The target is arginine--tRNA ligase from Thermoprotei.

Target sequence: MRGRSVLRRAREAGLEPRLDCLHRLGGEEKPLVLMTGRFPDVVAKAADELRPDLVASYLNFLAQEFNKYYDSVRIILEDEELACARLAVVKAVATVLRNGLGLLGIVPPEKM

Starting minibinder sequence: QREEFREKAKEYARKVKRIKRRVKEEVGEVLKKKKKKKDDEDEEEEELIELIYYVYLALQLAQ

Folding the sequences together gives this model.
Amino acid sequence: MRGRSVLRRAREAGLEPRLDCLHRLGGEEKPLVLMTGRFPDVVAKAADELRPDLVASYLNFLAQEFNKYYDSVRIILEDEELACARLAVVKAVATVLRNGLGLLGIVPPEKM
Amino acid sequence: QREEFREKAKEYARKVKRIKRRVKEEVGEVLKKKKKKKDDEDEEEEELIELIYYVYLALQLAQ
């Protein structure tokens, strides 16, 4: 929810997630991005053990980590490269959350 | 429900394996070429490359 809202507002301000800005990622992004990167391994383990609860638990932790990040940084800001890098992180998290809910059979709200 | 989850999760895992290798090669080659021009902080550079890799991979798996 919050990730989609900031992505829409950024687009209205002429900013978008950009892969060529990712060199600007730093310590503020590290905990969230590392957590995001665990998703494929969590899914593989959950499938091997037939434990969809592992995916649900992970998504809850990822959402909490995202909220911490969102509350601690500015995402839409004057430094456009940093803003575009942070927007790419937001979009990456939103993508993982959506994919994870899809695996659990949960249809996320569709607001674009 | 449990059978549907396992099938979806296995399909997702196969897709990740194919994309992961491609993304790692693409990110690694581009950043290594840039790194050869200025190579001054190897540990921090490797951490940055890892962060870039995870963001890029997640975006390639978008629905």
């Amino acid at each position: 929810m919050r990730g989609r809202s900031v992505l829409r507002r950024a687009r209205e301000a002429g900013l978008e997630p950009r892969l060529d800005c990712l060199h600007r990622l730093g310590g503020e992004e590290k905990p969230l991005v590392l957590m995001t990167g665990r998703f494929p391994d969590v899914v593989a383990k959950a499938a091997d053990e037939l434990r969809p609860d592992l995916v649900a638990s992970y998504l809850n932790f990822l959402a909490q980590e995202f909220n911490k990040y969102y509350d601690s940084v500015r995402i839409i800001l004057e430094d456009e490269e940093l803003a575009c890098a942070r927007l790419a992180v937001v979009k990456a998290v939103a993508t993982v959350l959506r994919n994870g809910l899809g695996l659990l059979g949960i249809v996320p709200p569709e607001k674009m | 429900q449990r059978e549907e989850f396992r099938e979806k999760a296995k399909e997702y895992a196969r897709k990740v394996k194919r994309i992961k290798r491609r993304v790692k090669e693409e990110v690694g080659e581009v950043l290594k070429k840039k790194k050869k021009k200025k190579d001054d902080e190897d540990e921090e550079e490797e951490e940055l490359i890892e962060l870039i890799y995870y963001v890029y991979l997640a975006l390639q798996l978008a629905q």

All structures and effects on binding described here are computed predictions, not measurements.

Q: What does Phe5Leu+Leu48Tyr do to the starting binder?

A: The mutant ranks far worse. Originally, Phe5 in the binder's first helix nestles among target Ala46, Pro52, Val55, Leu103 and Leu104, while Leu48 in its second helix meets target His23 and Leu25. The mutant cannot be placed reliably. Leucine may underfill the first site, or tyrosine may crowd the second.

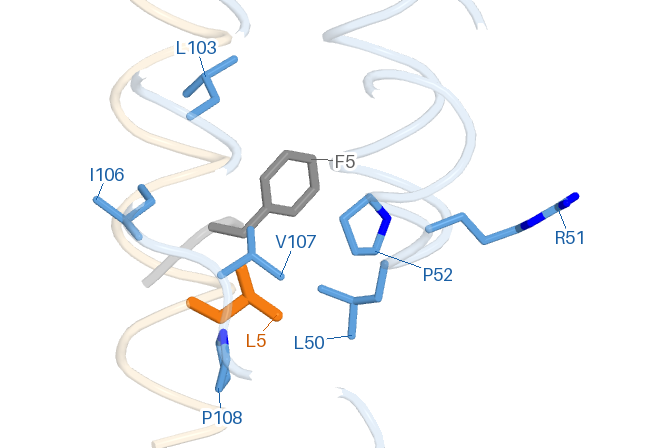
Phe5Leu near target Pro52 and Leu103, with the old side chain gray, the new one orange and target residues blue. These views use one predicted model apiece and draw its polar contacts as dashes; the text goes by what most predictions agree on, which may be fewer bonds.

Q: How does Phe5Tyr+Leu59Arg compare with the starting binder?

A: It is far inferior by the score. Binder Leu59 normally rests on target Lys91 and Ala92, but the mutant's contacts are uncertain. Both replacements bring polar groups to nonpolar contacts, so either could be responsible.

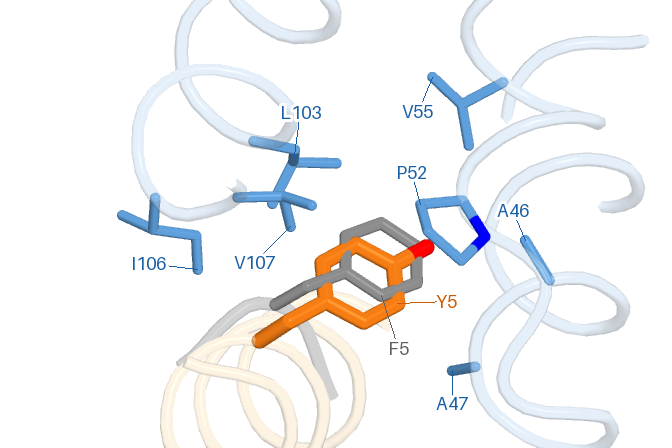
Phe5Tyr with target Ala46, Pro52, Val55 and Leu103.

Q: What follows from Lys34Leu+Tyr56Arg?

A: This mutant ranks better and becomes the working design. Binder Tyr56 touched only target Leu19, whereas arginine also reaches Leu22, perhaps using the hydrocarbon part of its long side chain. Binder position 34 stays off the interface. Elsewhere, binder Ala9 loses target Ala47 and binder Tyr54 loses target Val33. Neither replacement can be credited alone.

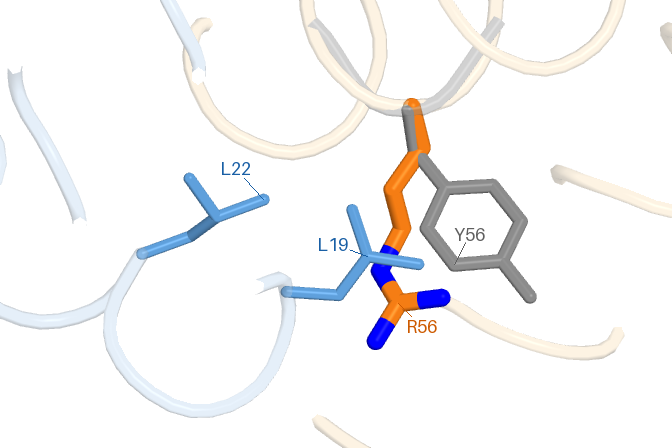
Tyr56Arg beside target Leu19 and Leu22.

Q: How does Val16Pro+Glu50His+Tyr54Met+Leu61Phe fare?

A: It is predicted to be very harmful. In the working design, Val16 touches target Pro40, Glu50 and Tyr54 share target Leu34, and the Leu61 backbone hydrogen-bonds to target Asn99. No trustworthy arrangement emerges for the mutant. Proline may disrupt the first helix, though the other replacements could also contribute.

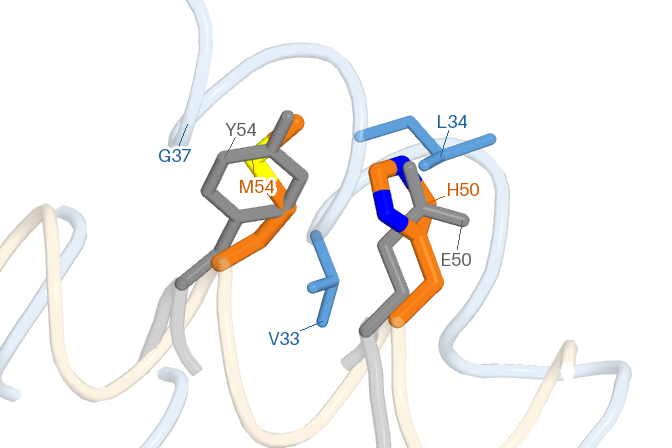
Tyr54Met+Glu50His with target Val33, Leu34 and Gly37.

Q: What is the effect of Leu48Phe+Arg56Gln?

A: The pair ranks far worse. Binder Phe48 keeps target His23 but trades Leu25 for Leu22, and binder Leu51 also loses target Leu25. Glutamine gives up arginine's contacts with target Leu19 and Leu22. Poorer coverage of this leucine patch plausibly explains the drop.

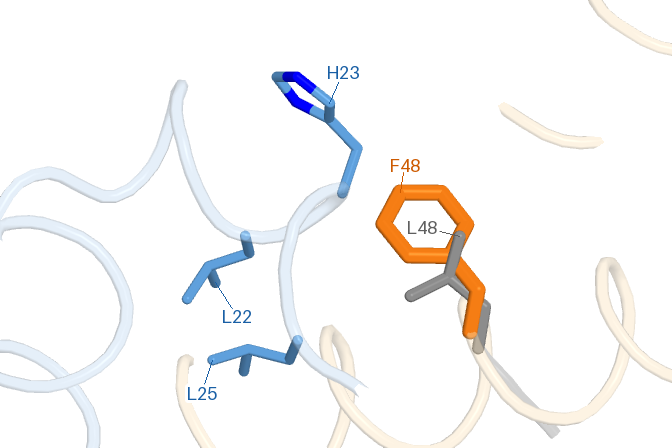
Leu48Phe with target Leu22, His23 and Leu25.

Q: What happens with Tyr12Glu+Gln60Tyr?

A: The mutant is superior by the score, and both replacements are carried forward. Glutamate retains tyrosine's packing against target Phe39 and Val43 and forms a hydrogen bond to Asn99, whose amide suits a polar partner. Binder position 60, previously free, now grazes target Leu19. Binder Ala9 and Tyr54 recover their lost contacts, and Phe5 gains target Arg51, so the benefit may have several sources.

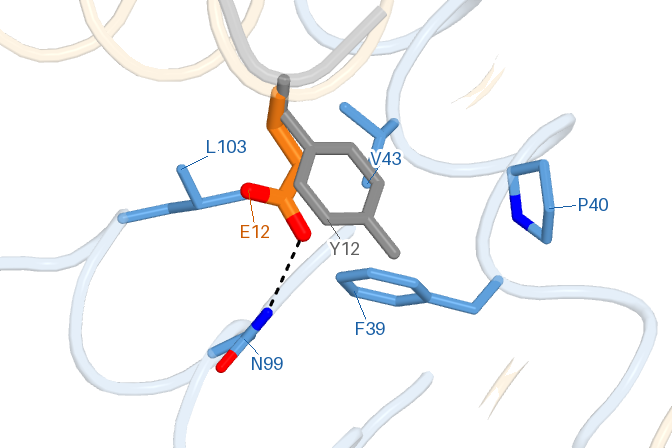
Tyr12Glu with target Phe39, Val43 and Asn99.

Q: Where does Lys8Asn+Leu48Met rank?

A: It ranks far worse than the working design. Binder Lys8 hydrogen-bonds to the backbone of target Gly102 and lies against Leu103. The shorter asparagine loses that bond and only brushes the leucine. Binder Met48 still meets target His23 and Leu25, which points toward position 8 as the cause without isolating it.

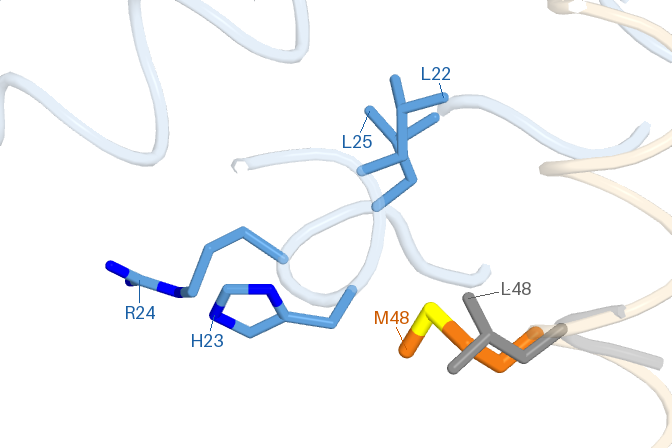
Leu48Met near target Leu22, His23 and Leu25.

Q: What comes of Val16Ile+Leu51Met?

A: The rank hardly moves, and the working design stays. Isoleucine, one carbon larger than valine, adds target Phe39 to the existing Pro40 contact, and binder Glu12 gains packing against target Asn99. Methionine keeps target Leu25, Lys30 and Val33 while exchanging Leu34 for Gly26.

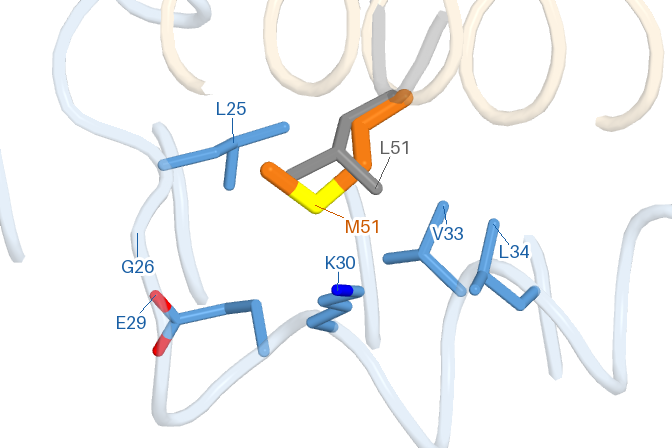
Leu51Met among target Leu25, Gly26, Lys30, Val33 and Leu34.

Q: How does Val16Ile+Lys36Arg+Lys38Ser+Glu45Ile compare?

A: The set is predicted to be helpful and enters the working design. Binder Ile16 again spans target Phe39 and Pro40, and binder Glu12 settles against target Asn99. The other replaced positions have no lasting target contact before or after. Since the previous mutant made the same gains without ranking better, contacts alone do not explain this result.

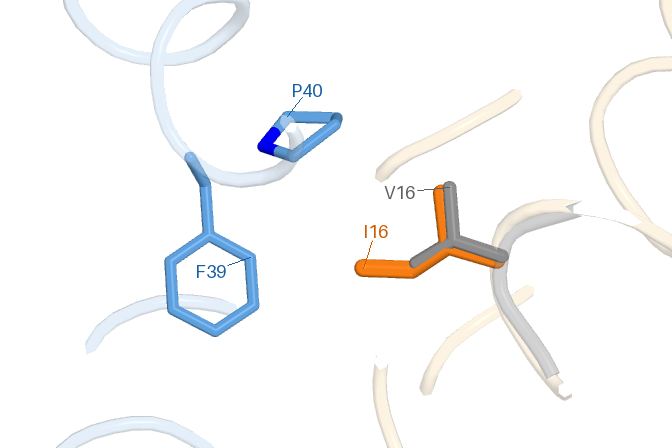
Val16Ile beside target Phe39 and Pro40.

Q: What does Glu12Asp+Leu48Tyr do?

A: By the score, it is far inferior. The mutant's position on the target is unresolved. Aspartate may be too short to both lie against target Phe39 and Val43 and hydrogen-bond to Asn99, as glutamate does. Alternatively, tyrosine may fit poorly at target His23 and Leu25.

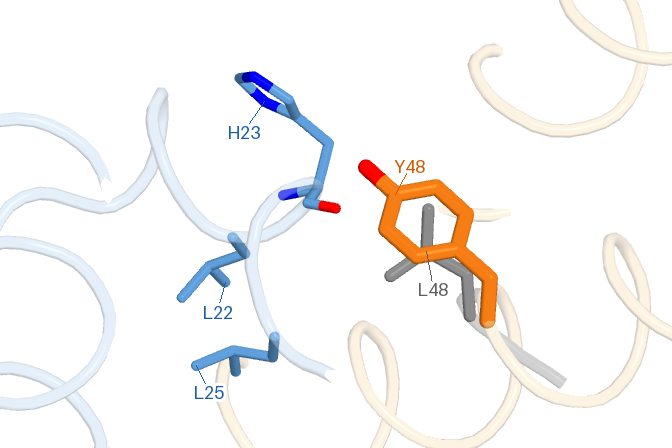
Leu48Tyr with target Leu22, His23 and Leu25.

Q: What is predicted for Lys20Gln+Leu51Met?

A: The pair appears harmless but offers no clear gain and is not kept. Binder Lys20 leans on target Pro40, which glutamine scarcely reaches, and methionine again swaps target Leu34 for Gly26. New contacts from binder Glu12 to target Leu103 and from binder Leu57 to target Pro40 may compensate.

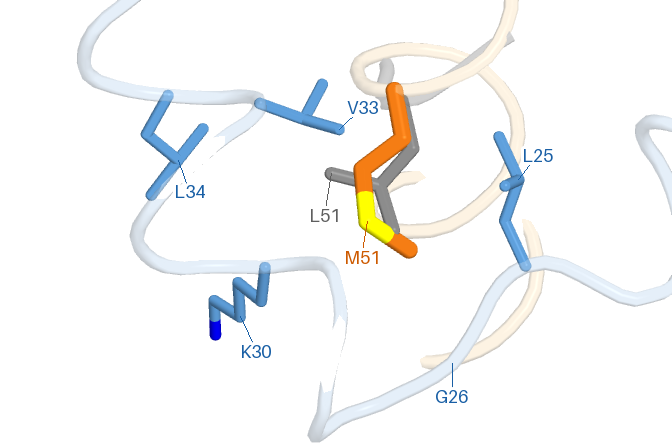
Leu51Met with target Leu25, Gly26, Lys30, Val33 and Leu34.

Q: How does Tyr54Lys+Arg56Met fare?

A: It ranks about level with the working design, which is retained. Lysine covers target Val33, Leu34 and Gly37 as tyrosine did, and methionine preserves the contacts with target Leu19 and Leu22, although binder Glu50 loses target Leu34. This suggests that these sites need hydrocarbon reach more than a particular ring or charge.

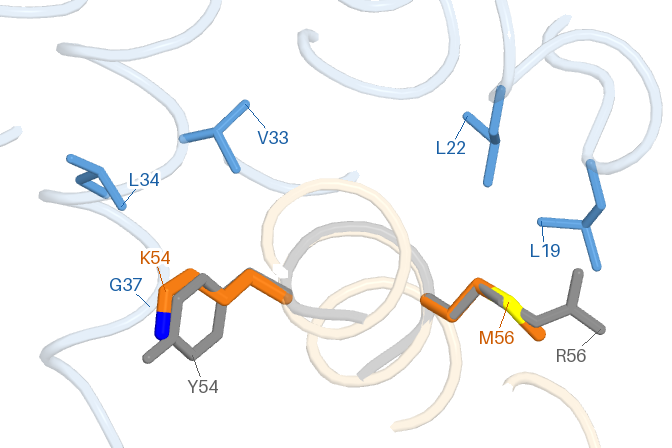
Tyr54Lys+Arg56Met with target Leu19, Leu22, Val33, Leu34 and Gly37.

Q: What follows from Lys33Glu+Ile49Val?

A: The rank is essentially unchanged, and neither replacement is adopted. Neither binder position engages the target steadily before or after, which may be why a charge reversal and a smaller side chain are tolerated. Binder Glu50 again slips off target Leu34.

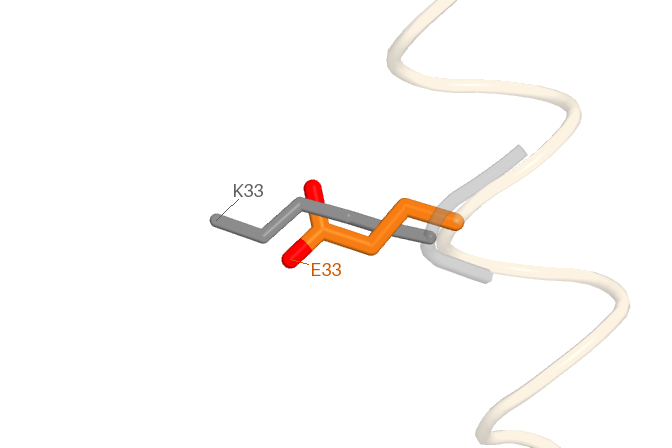
Lys33Glu, with no target residue near enough to be drawn.

Q: What is the effect of Ala9Arg+Ile52Leu?

A: The predicted harm is large. In the working design, Ala9 sits against target Ala47 and Ile52 against target Leu22. The mutant yields no dependable complex. Arginine may be too bulky for the close approach of two alanines, although altered branching at binder position 52 could also matter.

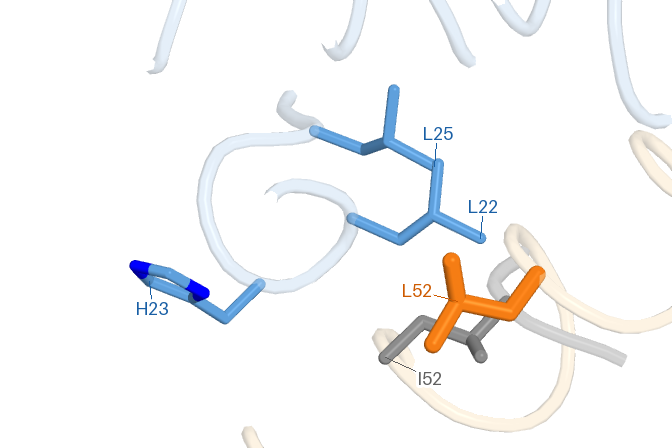
Ile52Leu laid onto the earlier design's pose, near target Leu22, His23 and Leu25.

Q: Where does Lys33Glu+Arg36Lys+Glu50Arg+Leu51Met rank?

A: It roughly ties with the working design and is set aside. Binder positions 33 and 36 remain off the interface. Binder Arg50 only skims target Leu34, where glutamate rested, and Met51 leaves that leucine for target Gly26. Those contacts with target Leu34 therefore seem dispensable.

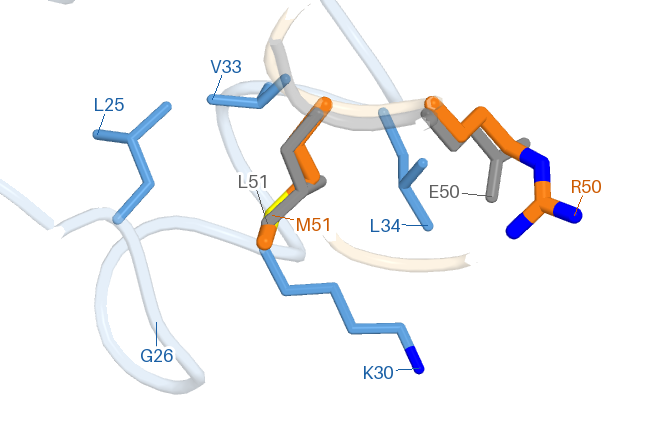
Leu51Met+Glu50Arg with target Leu25, Gly26, Lys30, Val33 and Leu34.

Q: What happens with Leu31Arg+Leu51Met?

A: The mutant is about equal by the score, so the working design stands. Binder position 31 has no persistent target contact with either side chain. Methionine repeats its exchange of target Leu34 for Gly26, consistent with a site that accepts either nonpolar residue.

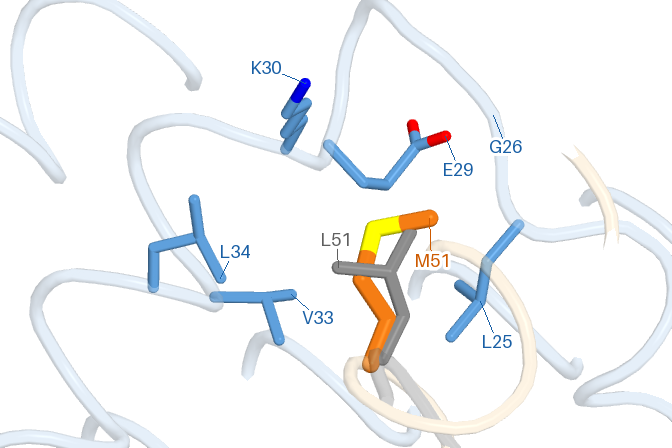
Leu51Met near target Leu25, Gly26, Glu29, Lys30, Val33 and Leu34.

Q: What comes of Glu41Ser+Ala62Val?

A: The prediction is roughly neutral, and the pair is not carried forward. Binder position 41 lies in a loop with no steady hold on the target. At binder position 62, alanine and valine alike only graze target Thr95. Binder Glu12 picks up target Leu103 without evident benefit.

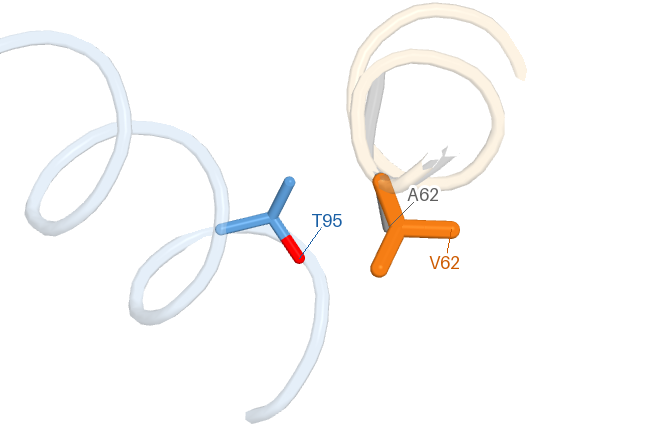
Ala62Val beside target Thr95.

The best design overall carries Tyr12Glu+Val16Ile+Lys34Leu+Lys36Arg+Lys38Ser+Glu45Ile+Tyr56Arg+Gln60Tyr. It ranks far better than the start, and its interface is predicted with confidence.

Final sequence: QREEFREKAKEEARKIKRIKRRVKEEVGEVLKKLKRKSDDEDEEIEELIELIYYVRLALYLAQ

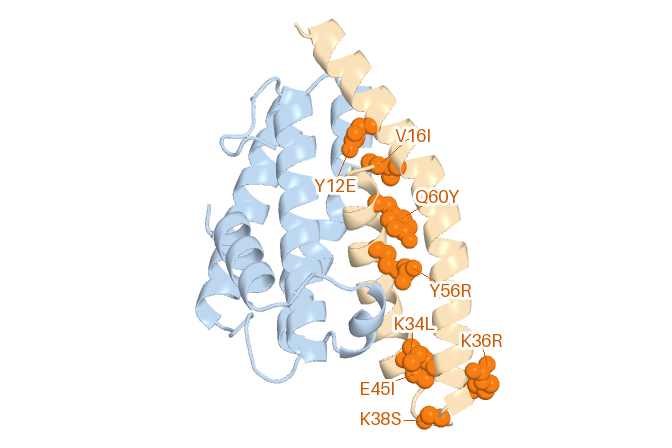
The whole final complex, with the target pale blue, the binder pale orange and side chains that differ from the start as orange spheres.

The predictions favor two helices that cover the target's nonpolar patches and add a few hydrogen bonds. On the first helix, they favor Phe5 against target Ala46, Pro52, Val55 and Leu103, a small Ala9 opposite target Ala47, and isoleucine or valine at position 16 beside target Pro40. Long polar side chains supply hydrogen bonds, from Lys8 to the backbone of target Gly102 and from Glu12 to target Asn99.

On the second helix, they favor Leu48 at target His23 and Leu25, leucine or methionine at position 51, and Ile52 against target Leu22. Binder position 54 accepts tyrosine or lysine, while position 56 suits arginine or methionine reaching target Leu19 and Leu22. Binder Val55, Ala58 and Leu59 extend the packing to target Ala88, Lys91 and Ala92, and the Leu61 backbone bonds to target Asn99.

The predictions disfavor mutants that replace binder Phe5 or Leu48, shorten Lys8 or Glu12, put arginine at position 9 or 59, or put proline in the first helix. Each of these replacements came with others, so its individual cost remains an inference.